The target was a VOC family protein from Acetobacteraceae, with the sequence: MSRFAFDHVHLRSPDPDATAAWFVEHFDCAPKGRNEGPSSLRVMLDLGGINVFIDRVPASTPGNPPAPFLGIEHLAVAVSGIDAIVEGMRAKGVRVVVEPNDVRPGTRIAFVEGPENVRVELLQRG

The starting design was an 86-residue minibinder: SKKRRDRRYKMKENYFNEAGQQVSVDVDLEGNTLNLIVKADVELTDAQLEDAKQRAFEVLNRLGFGVNDKDDVTVTQKRVTKAEEQ

Predicted structure:
Amino acid sequence: MSRFAFDHVHLRSPDPDATAAWFVEHFDCAPKGRNEGPSSLRVMLDLGGINVFIDRVPASTPGNPPAPFLGIEHLAVAVSGIDAIVEGMRAKGVRVVVEPNDVRPGTRIAFVEGPENVRVELLQRG
Amino acid sequence: SKKRRDRRYKMKENYFNEAGQQVSVDVDLEGNTLNLIVKADVELTDAQLEDAKQRAFEVLNRLGFGVNDKDDVTVTQKRVTKAEEQ
């Protein structure tokens, strides 16, 4: 058994509640917790079995540079029925940055953009 | 809409209330039933328990779950020590 296991993805947002609501609405995330201290806030979600923590930071915090950039550039979520999912997201005002397309036989992808310019890849295999 | 039909969530809140006391709340939402177990190392007043309920409503509603006083809400206070929170 590995000495290491994946624990979470960490996001930073000037408004973690709003960012969390976006993930709940569009990715069916389950709420896991909300820890508010005197000067801190962490909202915790479950995204497809992976923990997502969203910590509050000042709105002046530097955002991501224009894509592509070095380091962790996006999250990827496995989906079924990618075309219908993307159309539903678009109808709800989600920005679609890469339209659904086949990158190889049996693999279809799209990219959407969430709060704080978070990049999320939707990936359909099969 | 769809969220009300499929509501089954369990989450934990932690915050400091206006009196500076650390409060932990176990939130169990299932359908139209909301069970809150409010935990602190001191006995909370009725006003502080009402505050805990309203904070839970605000959290869930910011996430889009649409809870309100028409739901079957139960608030239970449980006195805990700091060791029991770990």

The site comprised a target strand (A30 to E36), the loop residues flanking it (D28, C29, G37 and P38) and a helical face (D17, A20, A21, V24 and E25). The binder's first strand paired with the target strand through backbone hydrogen bonds, while its first helix lay against the helical face. All structures and binding outcomes were predicted from models of the complex, and none was measured. Each mutant was compared with its parent, the best design up to that point, and all changes were in the binder.

The first mutant carried K12Q, at a strand position whose backbone was hydrogen-bonded to target K32 and R34. The change was favored by the calculation, and this mutant became the parent. Glutamine kept the same backbone bonds, so the gain may have come from removing a positive charge near two basic target residues.

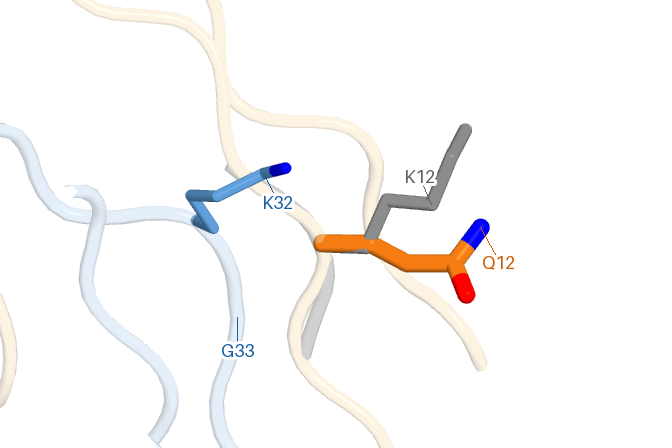
K12Q beside target K32 and G33, with the old side chain in gray, the new one in orange and target residues in blue. Only one of the repeated predictions is pictured each time, with dashes for its possible hydrogen bonds; the description keeps to bonds found in a majority of the models.

N14R+F16V+R62Y altered both strand and helix. Binder N14 had hydrogen-bonded to target R34, N35 and E36, F16 had rested on target G37 and P38, and R62 had formed a salt bridge with target D17. The combination was predicted to be strongly deleterious. No reliable binding arrangement emerged, and the damage could not be assigned to any one change.

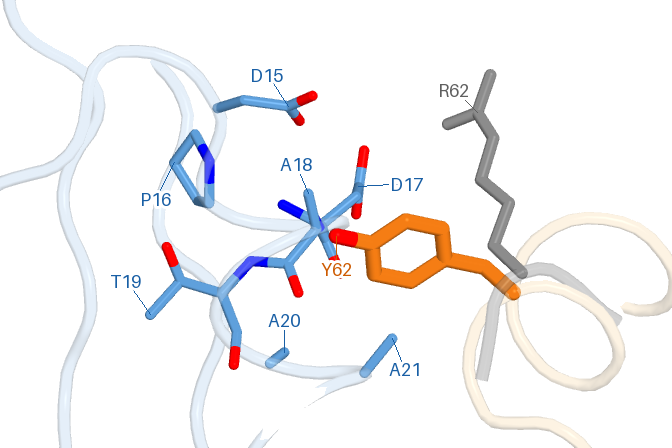
R62Y superimposed on the parent's pose, with target residues D15 to A21.

In M11D+E13D+V59G, the original methionine had packed against target P31, K32 and G33, while the glutamate had grazed target R34 and the helical valine had leaned on it. The calculation heavily disfavored this mutant and could not place it with confidence. Lost nonpolar packing and a helix loosened by glycine were both plausible causes.

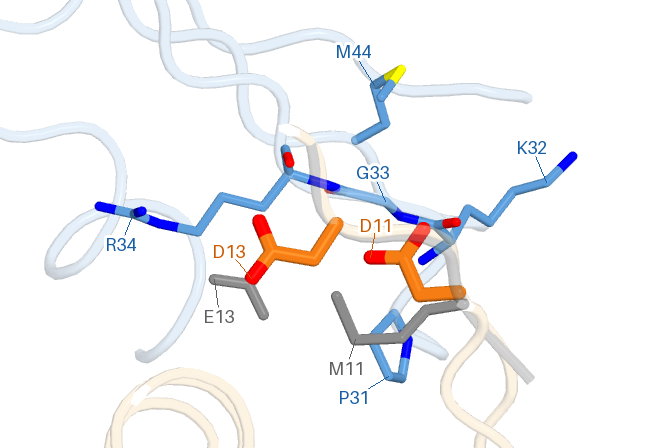
M11D and E13D overlaid on the parent's pose, near target P31 to R34 and M44.

E13V changed only the strand glutamate that lightly touched target R34. It was computed to be favorable and was carried forward. Valine made equally little contact, so the interface did not explain the gain; its branched side chain may have helped the binder hold a strand conformation.

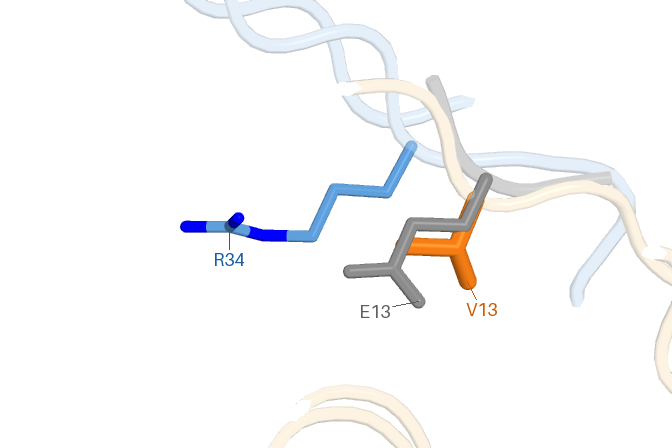
E13V next to target R34.

R62V replaced the helical arginine that packed and paired with target D17, close to the like-charged target R34. The predicted effect was severely deleterious, and the complex was no longer well defined. Valine is short and uncharged, suggesting that the salt bridge had been worth more than any relief from repulsion.

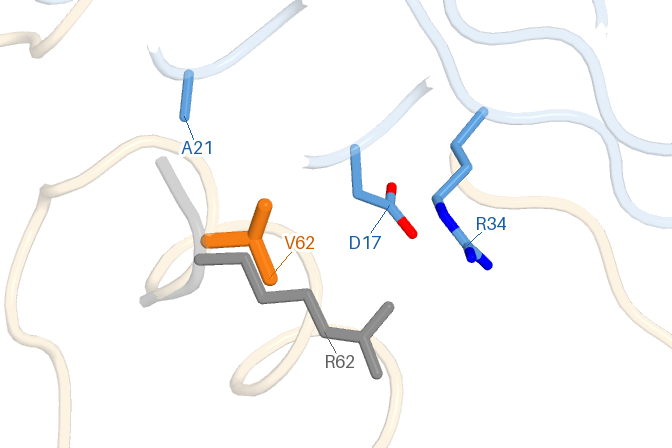
R62V placed on the parent's pose, with target D17, A21 and R34.

R7K+F16H+F65M involved a loop arginine that had engaged both the side chain and backbone of target D28, the phenylalanine on target G37 and P38, and a loop phenylalanine on target P31. This set was disfavored by the calculation. K7 retained only the salt bridge, H16 merely brushed target E36, and M65 scarcely reached target V24 and P31. Reduced aromatic packing was a likely cause, although the changes were not separated here.

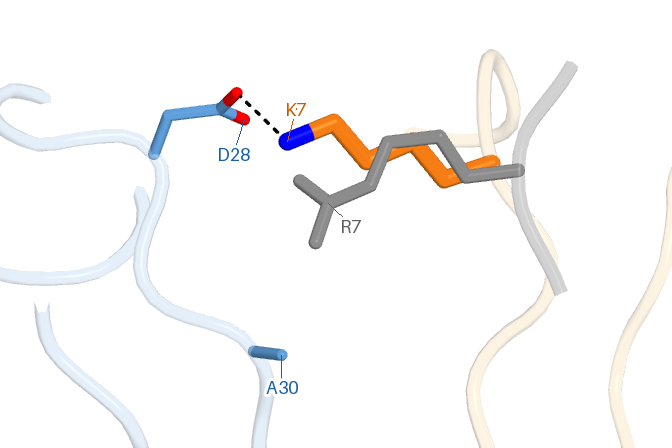
The R7K change near target D28 and A30.

Q12Y placed an aromatic ring where glutamine's backbone paired with target K32 and R34. It was predicted to be neutral, and glutamine was retained. Tyrosine preserved the pairing and added packing on target G33 and M44, but binder N14 lost its hydrogen bond to target N35, perhaps offsetting that addition.

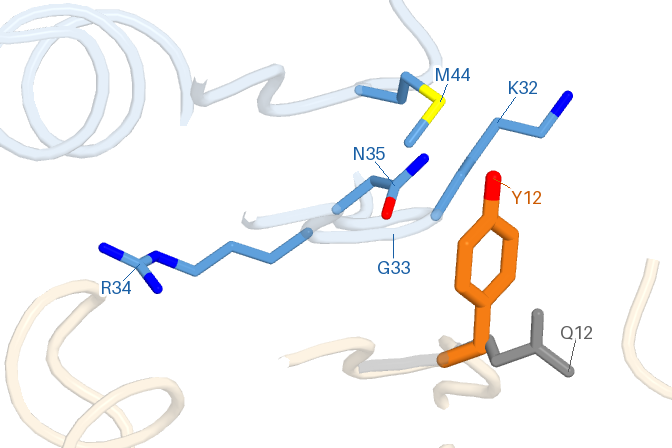
Q12Y alongside target K32 to N35 and M44.

F65K exchanged the loop phenylalanine lying on target P31 for lysine. The result was computed to be highly unfavorable. Lysine only skimmed target V24, while binder R7 lost its bond to the backbone of target D28 and binder Y9 lost contact with target A30. A flexible, charged chain was probably a poor cover for this nonpolar patch.

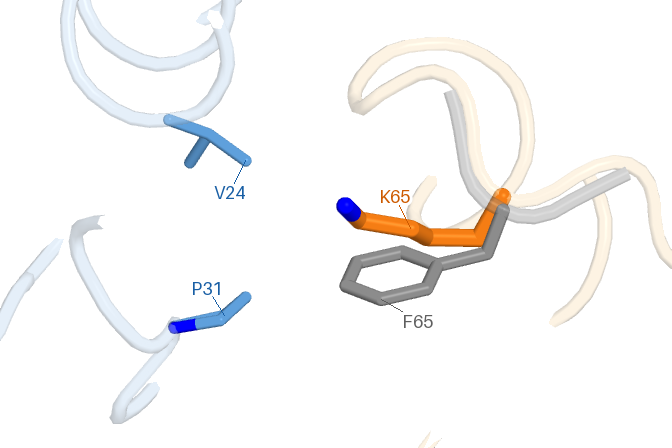
F65K with target V24 and P31.

The strand tyrosine replaced in Y9M had covered target A30 and P31. The calculation showed no clear preference, so the parent stood. Methionine still packed on P31, which may have been sufficient. Elsewhere, binder R62 gained a salt bridge with target D15, and binder R7 lost its hydrogen bond to the backbone of target D28.

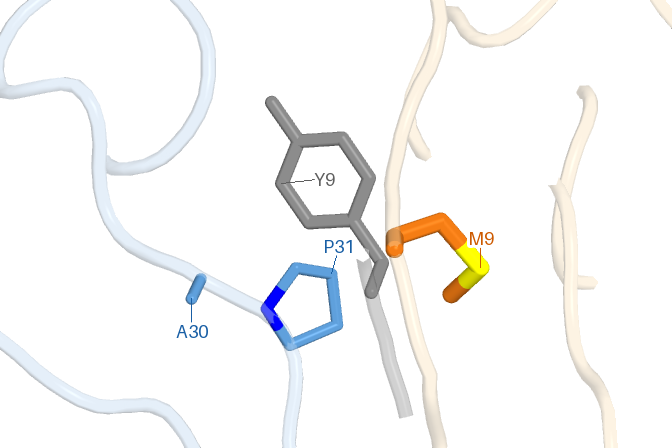
Y9M opposite target A30 and P31.

K10A shortened a strand lysine in marginal contact with target P31 and K32. Predicted binding was essentially unchanged, and the change was not kept. Alanine was just as peripheral, suggesting that the long side chain had contributed little.

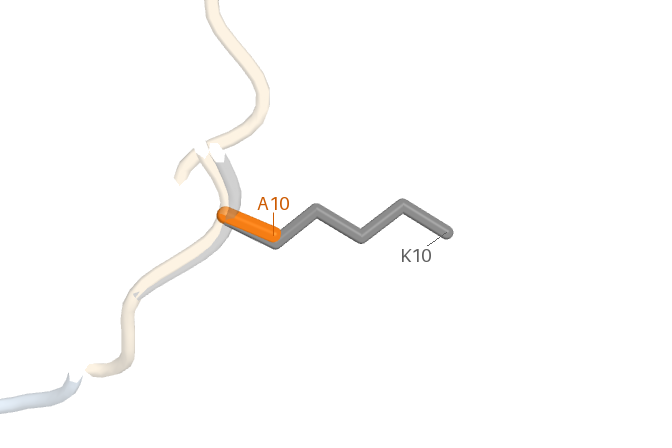
K10A, with no target residue near enough to be drawn.

K3T+N14E+L63K spanned three regions. In the loop, K3 had bonded to the backbone of target V24 and paired with target E25; N14 had bonded along the target strand; and the helical L63 had packed on target A20, A21 and P31. The mutant was strongly disfavored by the calculation, which found no dependable pose. Pressing a lysine against nonpolar residues may have been costly, but the other changes could also have contributed.

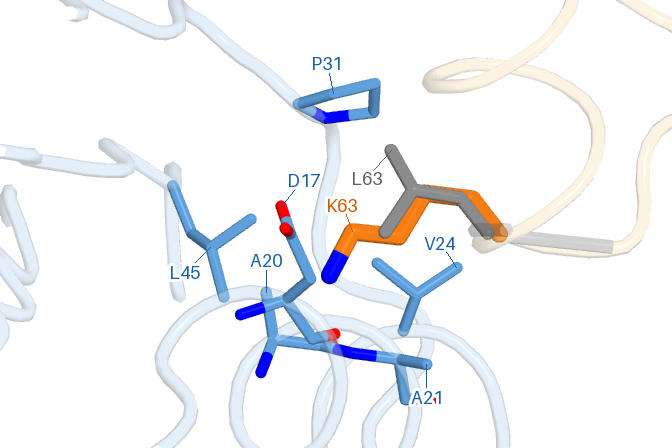
L63K superimposed on the parent's pose, among target D17, A20, A21, V24, P31 and L45.

R62E reversed the charge of the residue paired with target D17. A large deleterious effect was predicted. The glutamate formed a salt bridge with target R42 instead, and binder R7 lost its bond to the backbone of target D28. Together with R62V, this pointed to a need for positive charge facing D17.

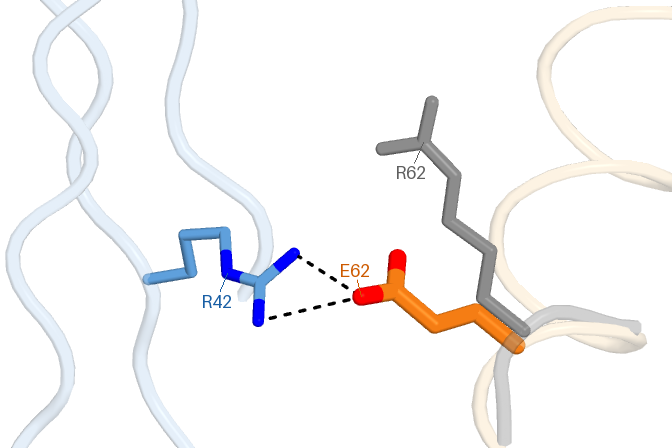
R62E near target R42, with the parent binder laid onto the new pose.

M11Q introduced an amide where methionine had lain across target P31, K32 and G33. This was computed to be very unfavorable, leaving the binder without a convincing placement. Because the two side chains are similar in length, the nonpolar character of methionine probably mattered most.

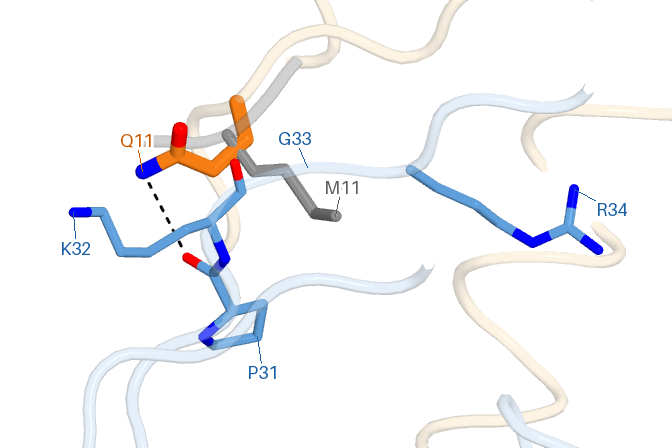
M11Q beside target P31 to R34.

V59A+R62K+E85L changed the valine against target R34, the arginine paired with target D17, and a loop glutamate with no lasting target contact. The combination was predicted to be beneficial and became the parent. Lysine kept the salt bridge and remained near R34, alanine largely withdrew from R34, and L85 stayed off the interface. Binder L63 gained packing on target V24, possibly through a small adjustment of the helix, but no single change could be credited.

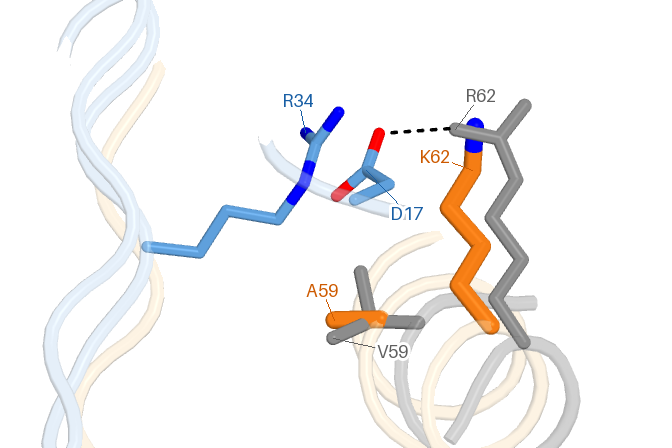
R62K and V59A with target D17 and R34.

K10I put a branched residue in place of the lysine bordering target P31 and K32. It was neither favored nor disfavored by the calculation, and lysine stayed. Contact remained slight, consistent with the tolerance seen for alanine.

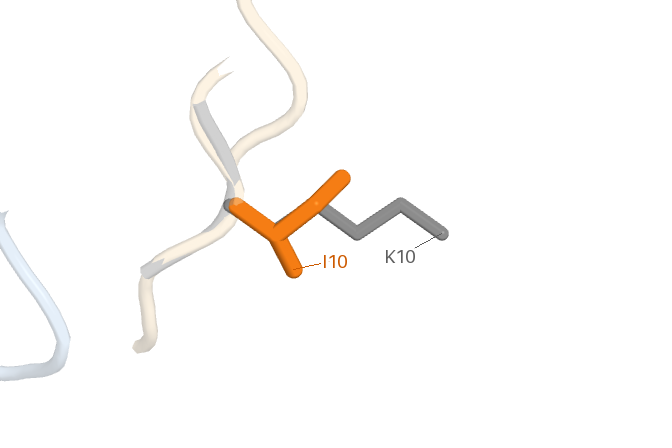
K10I, with no target residue within drawing distance.

L63I reshaped the leucine that now sat on target A20, V24 and P31. The computed effect was negligible, and the parent was kept. Isoleucine contacted target D17, A20, A21 and V24, while binder A59, L60 and F65 gained packing on target R34, P31 and V24, respectively. Binder R7, however, lost its bonds to target D28, so gains and losses may have balanced.

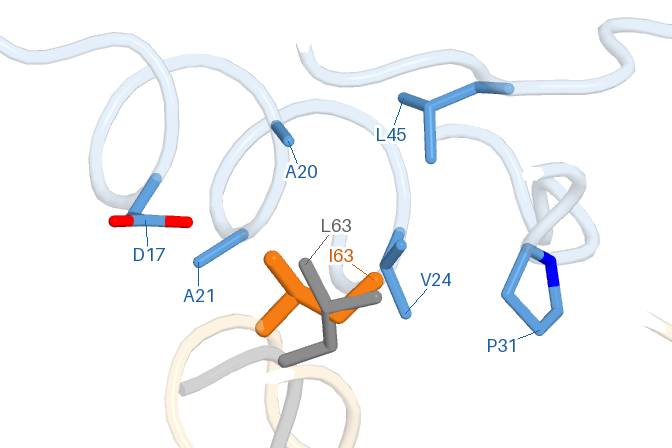
L63I among target D17, A20, A21, V24, P31 and L45.

Q21N shortened a glutamine on the binder's second strand that had no persistent contact with the target. It was predicted to be neutral and was not adopted. Asparagine likewise stayed clear of the target, which probably explained the indifference.

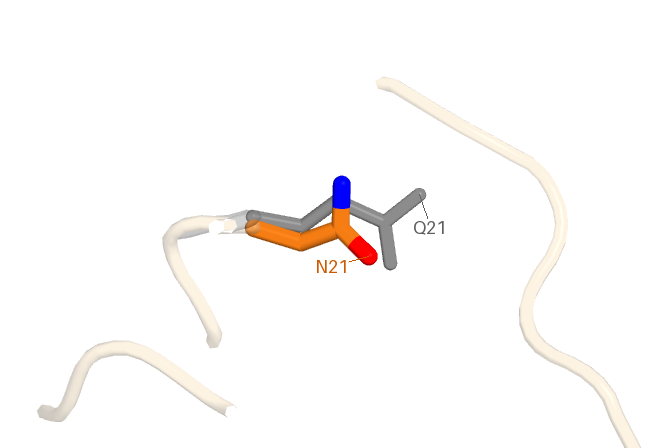
Q21N, with no target residue close enough to appear.

R7K was next examined alone, replacing the arginine bonded to the side chain and backbone of target D28. The calculation placed it level with the parent, which was retained. Lysine preserved the salt bridge without the backbone bond, suggesting that this bond was dispensable and that the penalty of R7K+F16H+F65M had arisen mainly from one or both phenylalanine changes.

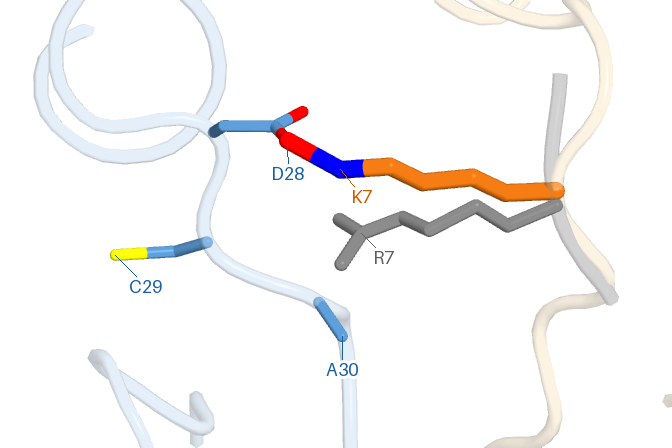
R7K facing target D28, C29 and A30.

R7D+F16L+R55F replaced that same arginine, the phenylalanine on target G37 and P38, and a helical arginine that just reached target E36. The mutant was computed to be unfavorable. D7 lost steady contact, L16 only brushed target E36 and P38, and F55 remained marginal. Binder K3 picked up target V24 and D28, and binder K62 packed on target R34, apparently without compensating. An acid near D28 and the loss of the ring at position 16 were both possible causes.

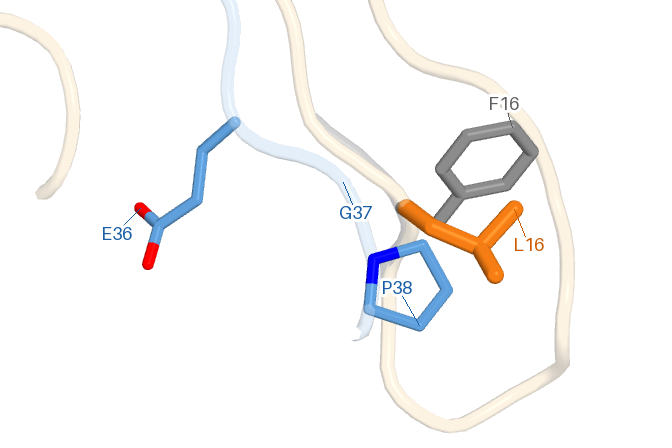
F16L near target E36, G37 and P38.

The best design overall carried K12Q+E13V+V59A+R62K+E85L. It had a confidently modeled interface and was strongly favored by the calculation over the start. Its sequence was: SKKRRDRRYKMQVNYFNEAGQQVSVDVDLEGNTLNLIVKADVELTDAQLEDAKQRAFEALNKLGFGVNDKDDVTVTQKRVTKAELQ

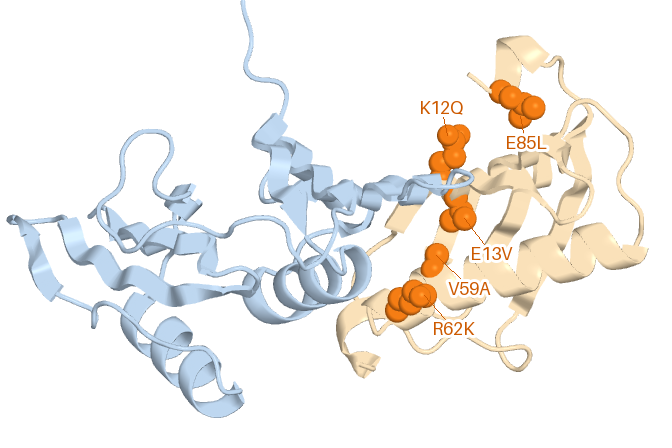
The final complex, with the target in pale blue, the binder in pale orange and side chains that differ from the start as orange spheres.

Taken together, the predictions favored a binder strand whose backbone at positions 12 and 14 paired with target K32, R34 and E36, with an uncharged residue at 12 and valine in preference to glutamate at 13. They also favored nonpolar cover around target P31 and the adjoining helix: methionine at binder position 11, phenylalanine at 65, leucine or isoleucine at 63, and tyrosine or methionine at 9. Arginine or lysine suited position 62, opposite target D17, and position 7, opposite target D28. Binder N14 and F16 appeared worth keeping, although they were only changed in combinations, whereas positions 10 and 21 tolerated the replacements tried. The clearest things to avoid, according to the predictions, were a polar side chain at 11, a charged one such as lysine at 65, and removal or reversal of the positive charge at 62.